# Side-chain replacements in a nanobody designed against a YlxQ family protein

Target, a YlxQ family RNA-binding protein from Bacillales: MKKQSNWESILGLAQRAGKIISGEELVVREIRRKKARLVLLAGDASENTKKKITDKAHYYKVPVVFVDNRASLGHAIGKEHRVTAAVLDEGFANKLIAILGQ

Starting nanobody (VHH): QVQLQESGGGLVAAGGSLRLSCAASGNSVLPNAMGWYRQAPGKERELVASIIVIGITKYADSVKGRFTISRDNAKNTVYLAMASLKPEDTAVYYCAARHSIWAKKGLSPSGDNDYWGQGTQVTVSS

The two are predicted to dock like this:
């Protein structure tokens, strides 16, 4: 059983602080509202979901980070399976970007 | 940290086929871009093929139509199917991976990547 990584711990804190939303429709909505600061997307999401989320994030200049699968993303935010989530807080998002995307 | 392990290289006759695999391990975060470079003796390393998580691919002109890159995101593994091999394809093939917060950014010809495999030799004899 693997230990929880630094990014999973930060994401878990953000979830407990009420700064995470998940689900395709909610993530798209928060991207369009310019509230999403970082999008996480599972690599095993459908091709349509991956295209929709990445195109929307690209248009609104929202960073995207990929996790291997929906179980990993769900686990990180205390749920079973999630194909996508958005971080709504700039502080948490910047922390995650520093360790995940640069 | 991501570790890359190549497999599938070897000796093959001209006109033959090989399939390279590269498994990424280390944590649950997928590198946005993965792919293959090659370096023949006395030549500069060149980008052969690149694929990103959303499936967009790029190929070097010299391999278009003969090589196919694919990716299994669930296994965090990238593959290079090489067909119609020529002696000039002889090289050490390196798997590479790059993190990026920009979802459509692939591997670059410059090879400014976060992780590299140790390489696998492909030798094509006539």
């Amino acid at each position: 059983m693997k230990k929880q990584s630094n990014w999973e711990s930060i994401l878990g804190l953000a979830q407990r602080a009420g700064k995470i939303i998940s689900g395709e429709e909610l993530v798209v909505r928060e991207i369009r509202r310019k509230k999403a600061r970082l999008v996480l997307l599972a690599g095993d999401a459908s091709e349509n979901t991956k295209k929709k989320i990445t195109d929307k994030a690209h248009y609104y200049k929202v960073p995207v980070v990929f996790v291997d699968n929906r179980a990993s993303l769900g686990h990180a935010i205390g749920k079973e399976h999630r194909v996508t989530a958005a971080v709504l807080d700039e502080g948490f998002a910047n922390k995650l970007i520093a360790i995940l995307g640069q | 940290q991501v570790q890359l392990q190549e497999s599938g290289g070897g000796l093959v006759a001209a006109g033959g086929s090989l399939r390279l695999s590269c498994a990424a391990s280390g944590n649950s975060v997928l590198p946005n871009a993965m792919g293959w470079y090659r370096q023949a003796p006395g030549k500069e390393r060149e980008l052969v093929a690149s694929i990103i998580v959303i499936g967009i691919t790029k190929y070097a002109d010299s391999v278009k139509g003969r090589f196919t890159i694919s990716r299994d995101n669930a296994k965090n593994t990238v593959y290079l199917a090489m067909a119609s091999l020529k002696p000039e394809d002889t090289a050490v093939y390196y798997c590479a991976a790059r993190h990026s917060i920009w979802a459509k950014k692939g591997l670059s010809p410059s090879g400014d990547n976060d992780y590299w495999g140790q390489g696998t030799q492909v030798t094509v004899s006539s």

The site centres on the target's Val64–Val67 strand, bordered by Pro63 and Asp68. Nearby helices contribute Lys50, Thr54 and Asp55, along with Trp7, Ile97 and Leu100. All three nanobody CDRs reach this surface, as does framework Asn73. Numbering is sequential along each chain and follows no antibody scheme.

All structures and effects on binding come from computational prediction, not measurement. Each candidate is built on, and compared with, the current lead, initially the starting nanobody.

## CDR1 and its neighbours along the target strand

The first candidate carries L30Q. Leu30 forms a backbone hydrogen bond with target Phe66 and lies against target Phe66, Val67 and Asp68. The variant's affinity is estimated to be lower than that of the current lead. No reliable complex is obtained, possibly because a polar amide suits this largely nonpolar patch poorly.

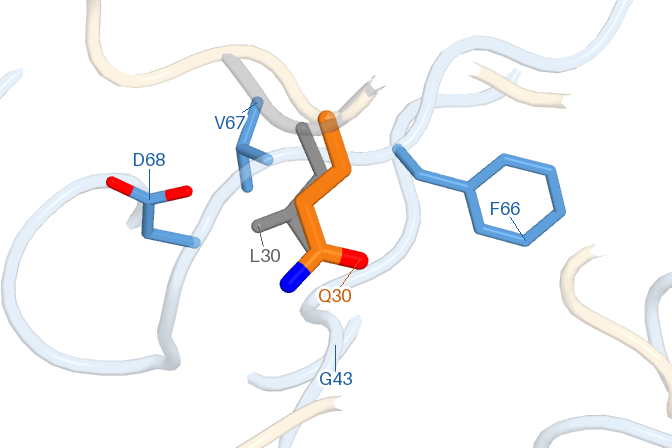
L30Q beside target Phe66, Val67 and Asp68, with the old side chain gray, the new one orange and target residues blue. In every panel, a dashed line is a polar contact in that particular model; the description keeps to bonds found in a majority of the models.

L30F puts an aromatic ring in place of the same leucine. Association with the target is predicted to deteriorate. The pose is again uncertain, suggesting that hydrophobicity alone is insufficient and shape also matters.

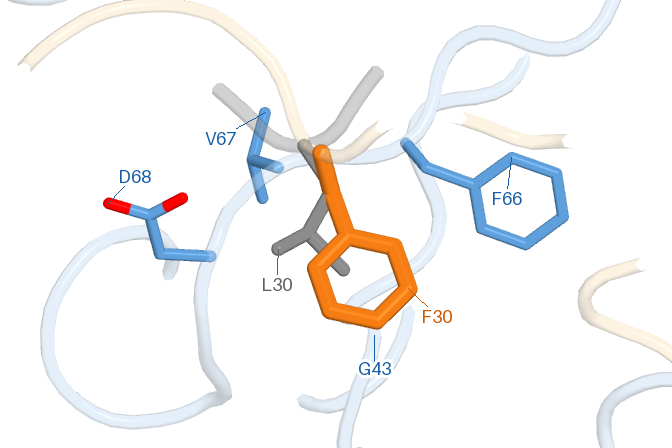
L30F with target Gly43, Phe66, Val67 and Asp68.

L30I is paired with N32H, so both replacements affect residues touching target Phe66. Modelled binding is weaker, with no dependable placement. Isoleucine's branching near the backbone or histidine's bulk could be responsible.

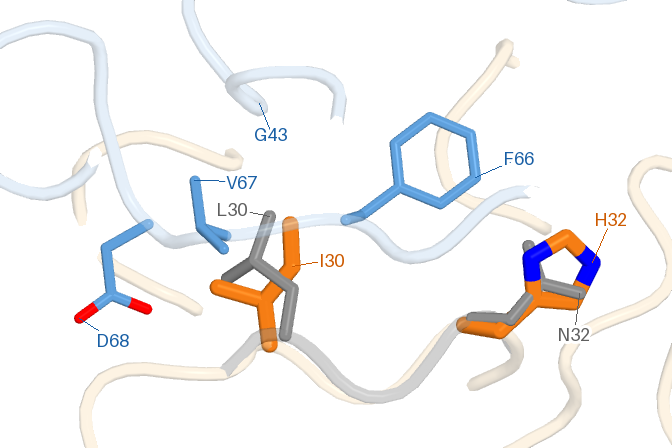
L30I and N32H near target Phe66, Val67 and Asp68.

L30T accompanies V53L in CDR2, where Val53 touches target Phe66 and its backbone hydrogen-bonds to target Lys50. This variant is expected to be a weaker binder, and its position is unresolved. Threonine offers less nonpolar surface than Leu30, although V53L may also contribute.

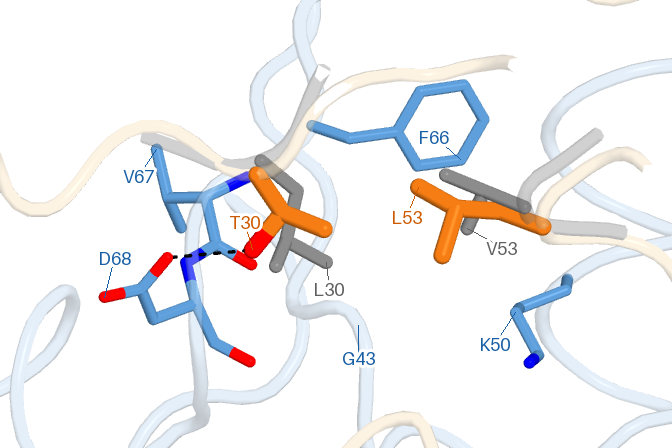
L30T and V53L with target Lys50, Phe66, Val67 and Asp68.

S28N, I54T and W102D span all three CDRs. Ser28 shares a backbone hydrogen bond with target Asp68, Ile54 touches target Lys50, Thr54 and Phe66, and Trp102 rests against target Pro63. Estimated affinity falls below the current lead's. No trustworthy pose emerges; losing two hydrophobic side chains is a plausible cause.

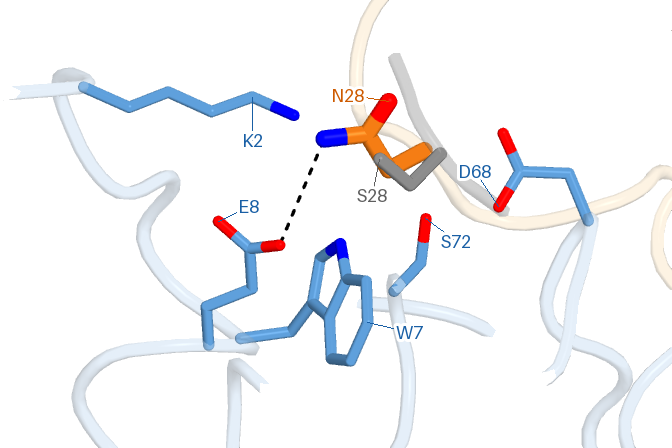
S28N near target Trp7 and Asp68.

S28Y, L30K and K104H replace both CDR1 residues that bond to the target backbone, plus the lysine forming a salt bridge with target Asp55. Predicted association deteriorates, and the binding mode is unclear. Added bulk, a charge at position 30 or loss of the salt bridge could each be costly.

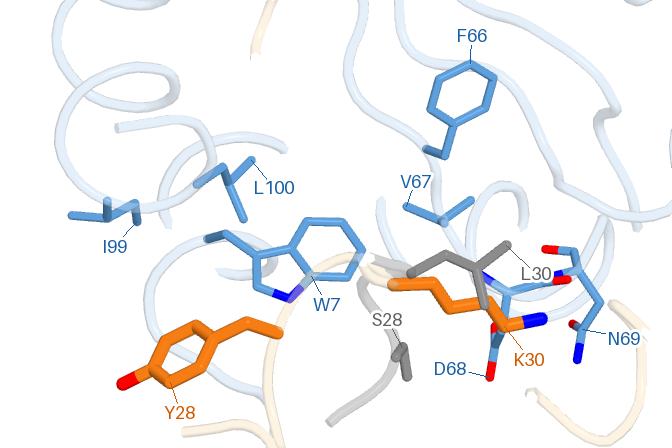
S28Y and L30K laid onto the earlier design's pose, near target Trp7, Phe66, Val67 and Asp68.

## The helices flanking the strand

I54E, N113A and D114N are introduced together. Ile54 lies against target Lys50, Thr54 and Phe66; Asn113 has no stable contact, and Asp114 only grazes target Gln102. Predicted binding is much stronger, and this candidate becomes the current lead.

Glu54 hydrogen-bonds to target Thr54, and nanobody Lys104 gains contact with target His58, while positions 113 and 114 remain peripheral. Glutamate may suit this lysine-bearing helix despite the nearby like charge of target Asp55, but its contribution is not isolated.

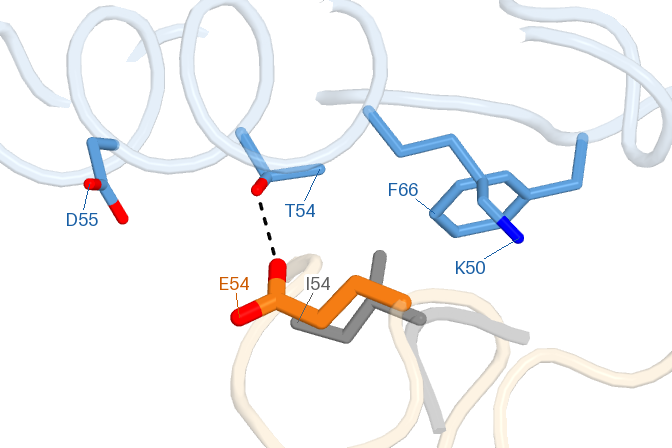
I54E among target Lys50, Thr54, Asp55 and Phe66.

The next candidate combines V29I and I56N. Val29 touches target Trp7 and Leu100, whereas Ile56 has no persistent partner. The variant is predicted to be a stronger binder, and both replacements are carried forward. Ile29 additionally reaches target Val65, perhaps filling this hydrophobic recess better. Asn56 stays out of contact, though an indirect effect is possible.

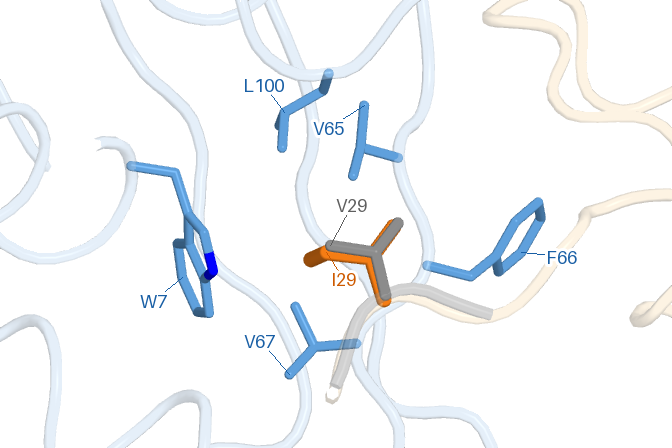
V29I with target Trp7, Val65 and Leu100.

E54I restores the original isoleucine alongside K104G. In the current lead's model, Glu54 touches target Lys51, while Lys104 lies along target Thr54, Asp55 and His58 and keeps its salt bridge. Affinity is estimated to be far lower.

Ile54 meets target Phe66, Gly104 contacts nothing consistently, and nanobody Asn32 loses target Phe66. CDR3 appears to shift, with the backbone hydrogen bond to target Val64 passing from Ile101 to Trp102. Removing lysine may release the loop, although the reversion could share the cost.

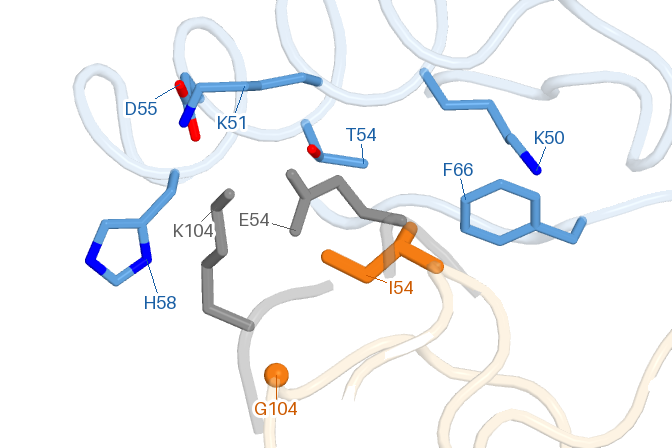
E54I and K104G near target Lys51, Thr54, Asp55, His58 and Phe66.

I29V is combined with G106F. Ile29 touches target Trp7, Val65 and Leu100; Gly106 has no regular contact. Association seems to deteriorate in the prediction. Val29 retains only target Leu100, and Phe106 finds no partner. This again points to isoleucine filling the recess better, although losing glycine could also strain CDR3.

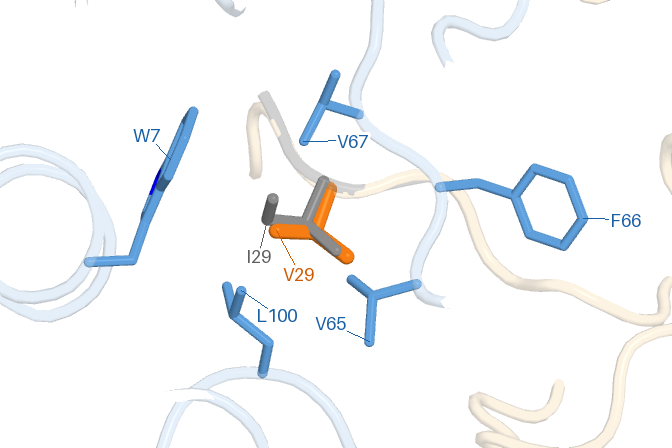
I29V beside target Trp7, Val65 and Leu100.

## CDR3 and CDR1 around the strand

I101T replaces a residue that touches target Pro63 and Ile97 and makes a backbone hydrogen bond with target Val64. Computed binding is weaker. Thr101 keeps all these contacts, so they alone do not explain the result; a smaller, more polar side chain probably covers the hydrophobic surface less well.

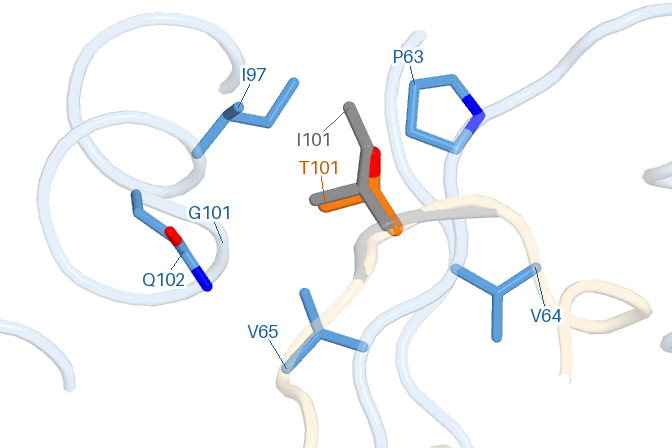
I101T with target Pro63, Val64 and Ile97.

S28N, L30P and I101L alter residues whose backbones bond to target Asp68, Phe66 and Val64, respectively. The variant is expected to be a far weaker binder, and it cannot be placed reliably. Proline lacks a backbone NH and may disrupt pairing with the strand, though the other replacements could matter too.

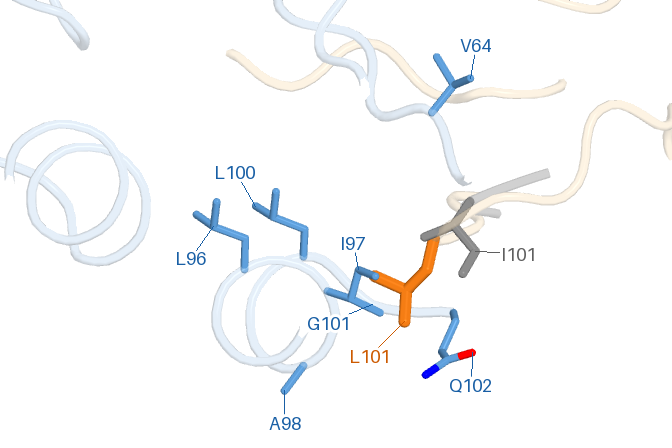
I101L laid onto the earlier design's pose, near target Val64, Ile97 and Leu100.

G26K changes a CDR1 residue with no lasting target contact. Its estimated affinity is higher than the current lead's, and it is retained. Lys26 also lacks a stable contact, but nanobody Ser28 gains a hydrogen bond to target Trp7. Replacing a flexible glycine may favor a loop conformation that permits this bond.

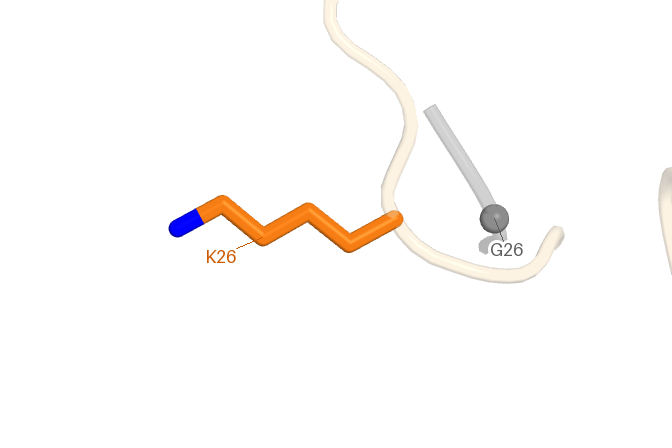
G26K, with no target residue close enough to be drawn.

L30M, E54Y and I101L replace Leu30 on target Phe66–Asp68, Glu54, here hydrogen-bonded to target Thr54, and Ile101 against target Pro63 and Ile97. Predicted association deteriorates sharply.

The backbone bonds at positions 30 and 101 survive, but Met30 loses target Val67 and Asp68, Leu101 loses target Pro63, and Tyr54 touches target Thr54 without a hydrogen bond. Nanobody Ser28, Asn73 and Lys104 also lose interactions with target Trp7, Gly43 and Thr54, respectively. The fit seems to loosen broadly, with no single cause identifiable.

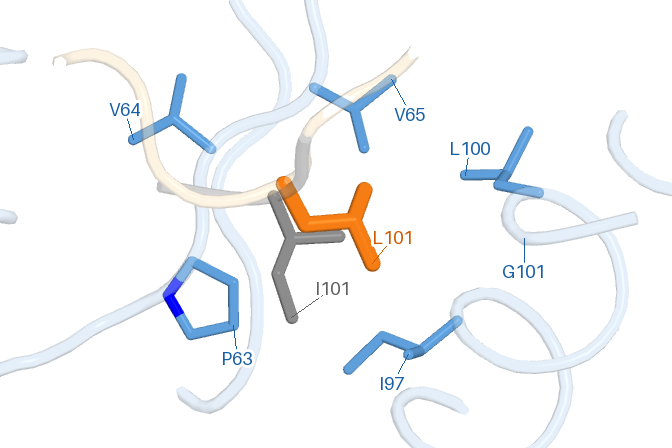
I101L near target Pro63, Val64 and Ile97.

I29S, S100M and K104H follow. Ile29 now contacts target Trp7, Val65, Val67 and Leu100, Ser100 only brushes target Val64, and Lys104 pairs with target Asp55. Modelled binding is much weaker, without a credible pose. Serine probably underfills the recess and mostly neutral histidine is a poor salt-bridge partner, but the effects cannot be separated.

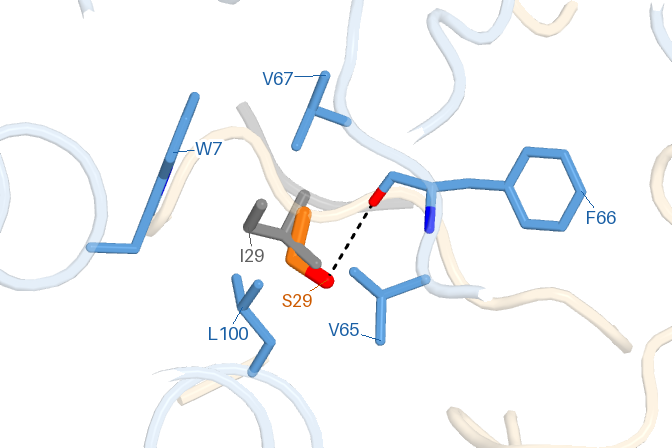
I29S with target Trp7, Val65, Val67 and Leu100.

A103L enlarges a side chain lying among target Thr54, Val64 and Phe66. The variant is predicted to be a much weaker binder. Leu103 keeps target Val64 and Phe66 but loses target Thr54, suggesting a space that fits a methyl group and little more.

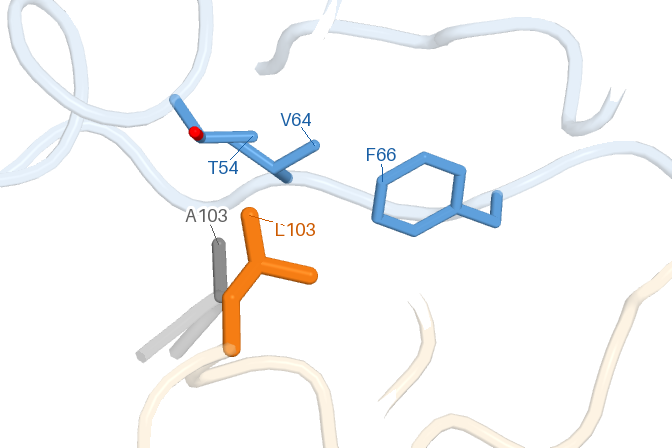
A103L among target Thr54, Val64 and Phe66.

I101Y and K104Y replace the isoleucine against target Pro63 and Ile97 and the lysine along target Thr54, Asp55 and His58. Affinity is estimated to be far below the current lead's.

Tyr101 keeps its predecessor's contacts and adds target Gly101, whereas Tyr104 retains only target His58. Nanobody Ala103 loses contact with target Thr54, while nanobody Glu54 now presses against it. The missing salt bridge is a likely cost, though bulk at position 101 may contribute.

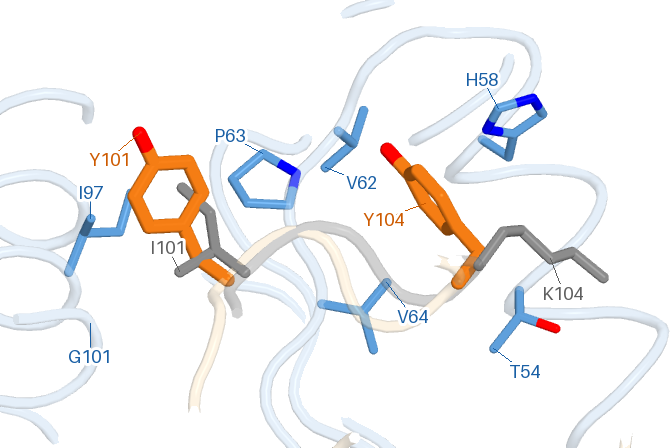
I101Y and K104Y with target Thr54, His58, Pro63 and Ile97.

## The complete interface

The best design carries G26K, V29I, I54E, I56N, N113A and D114N. It is predicted to bind far better than the starting nanobody, with a confidently modelled interface.

Final sequence: QVQLQESGGGLVAAGGSLRLSCAASKNSILPNAMGWYRQAPGKERELVASIIVEGNTKYADSVKGRFTISRDNAKNTVYLAMASLKPEDTAVYYCAARHSIWAKKGLSPSGDANYWGQGTQVTVSS

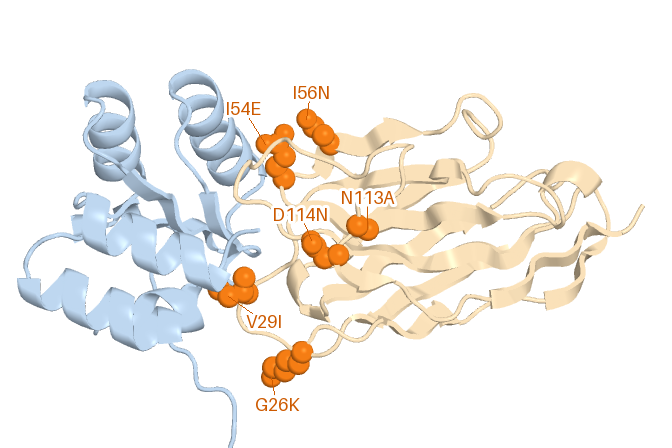
The final complex, with the target pale blue, the nanobody pale orange and side chains differing from the start as orange spheres.

The predictions favor a binder that hydrogen-bonds to the target backbone at Asp68, Phe66 and Val64, through nanobody positions 28, 30 and 101, and surrounds the strand with closely fitted nonpolar side chains. Single replacements support leucine over glutamine or phenylalanine at 30, isoleucine over threonine at 101, alanine over leucine at 103, and lysine over glycine at 26, just outside the interface.

Combined replacements point, less directly, to isoleucine at 29 for the recess by target Trp7, glutamate at 54 near target Thr54, and lysine at 104 opposite target Asp55. The predictions discourage polar groups in the hydrophobic patches, extra bulk at 30 or 103, and removal of the positive charge at 104.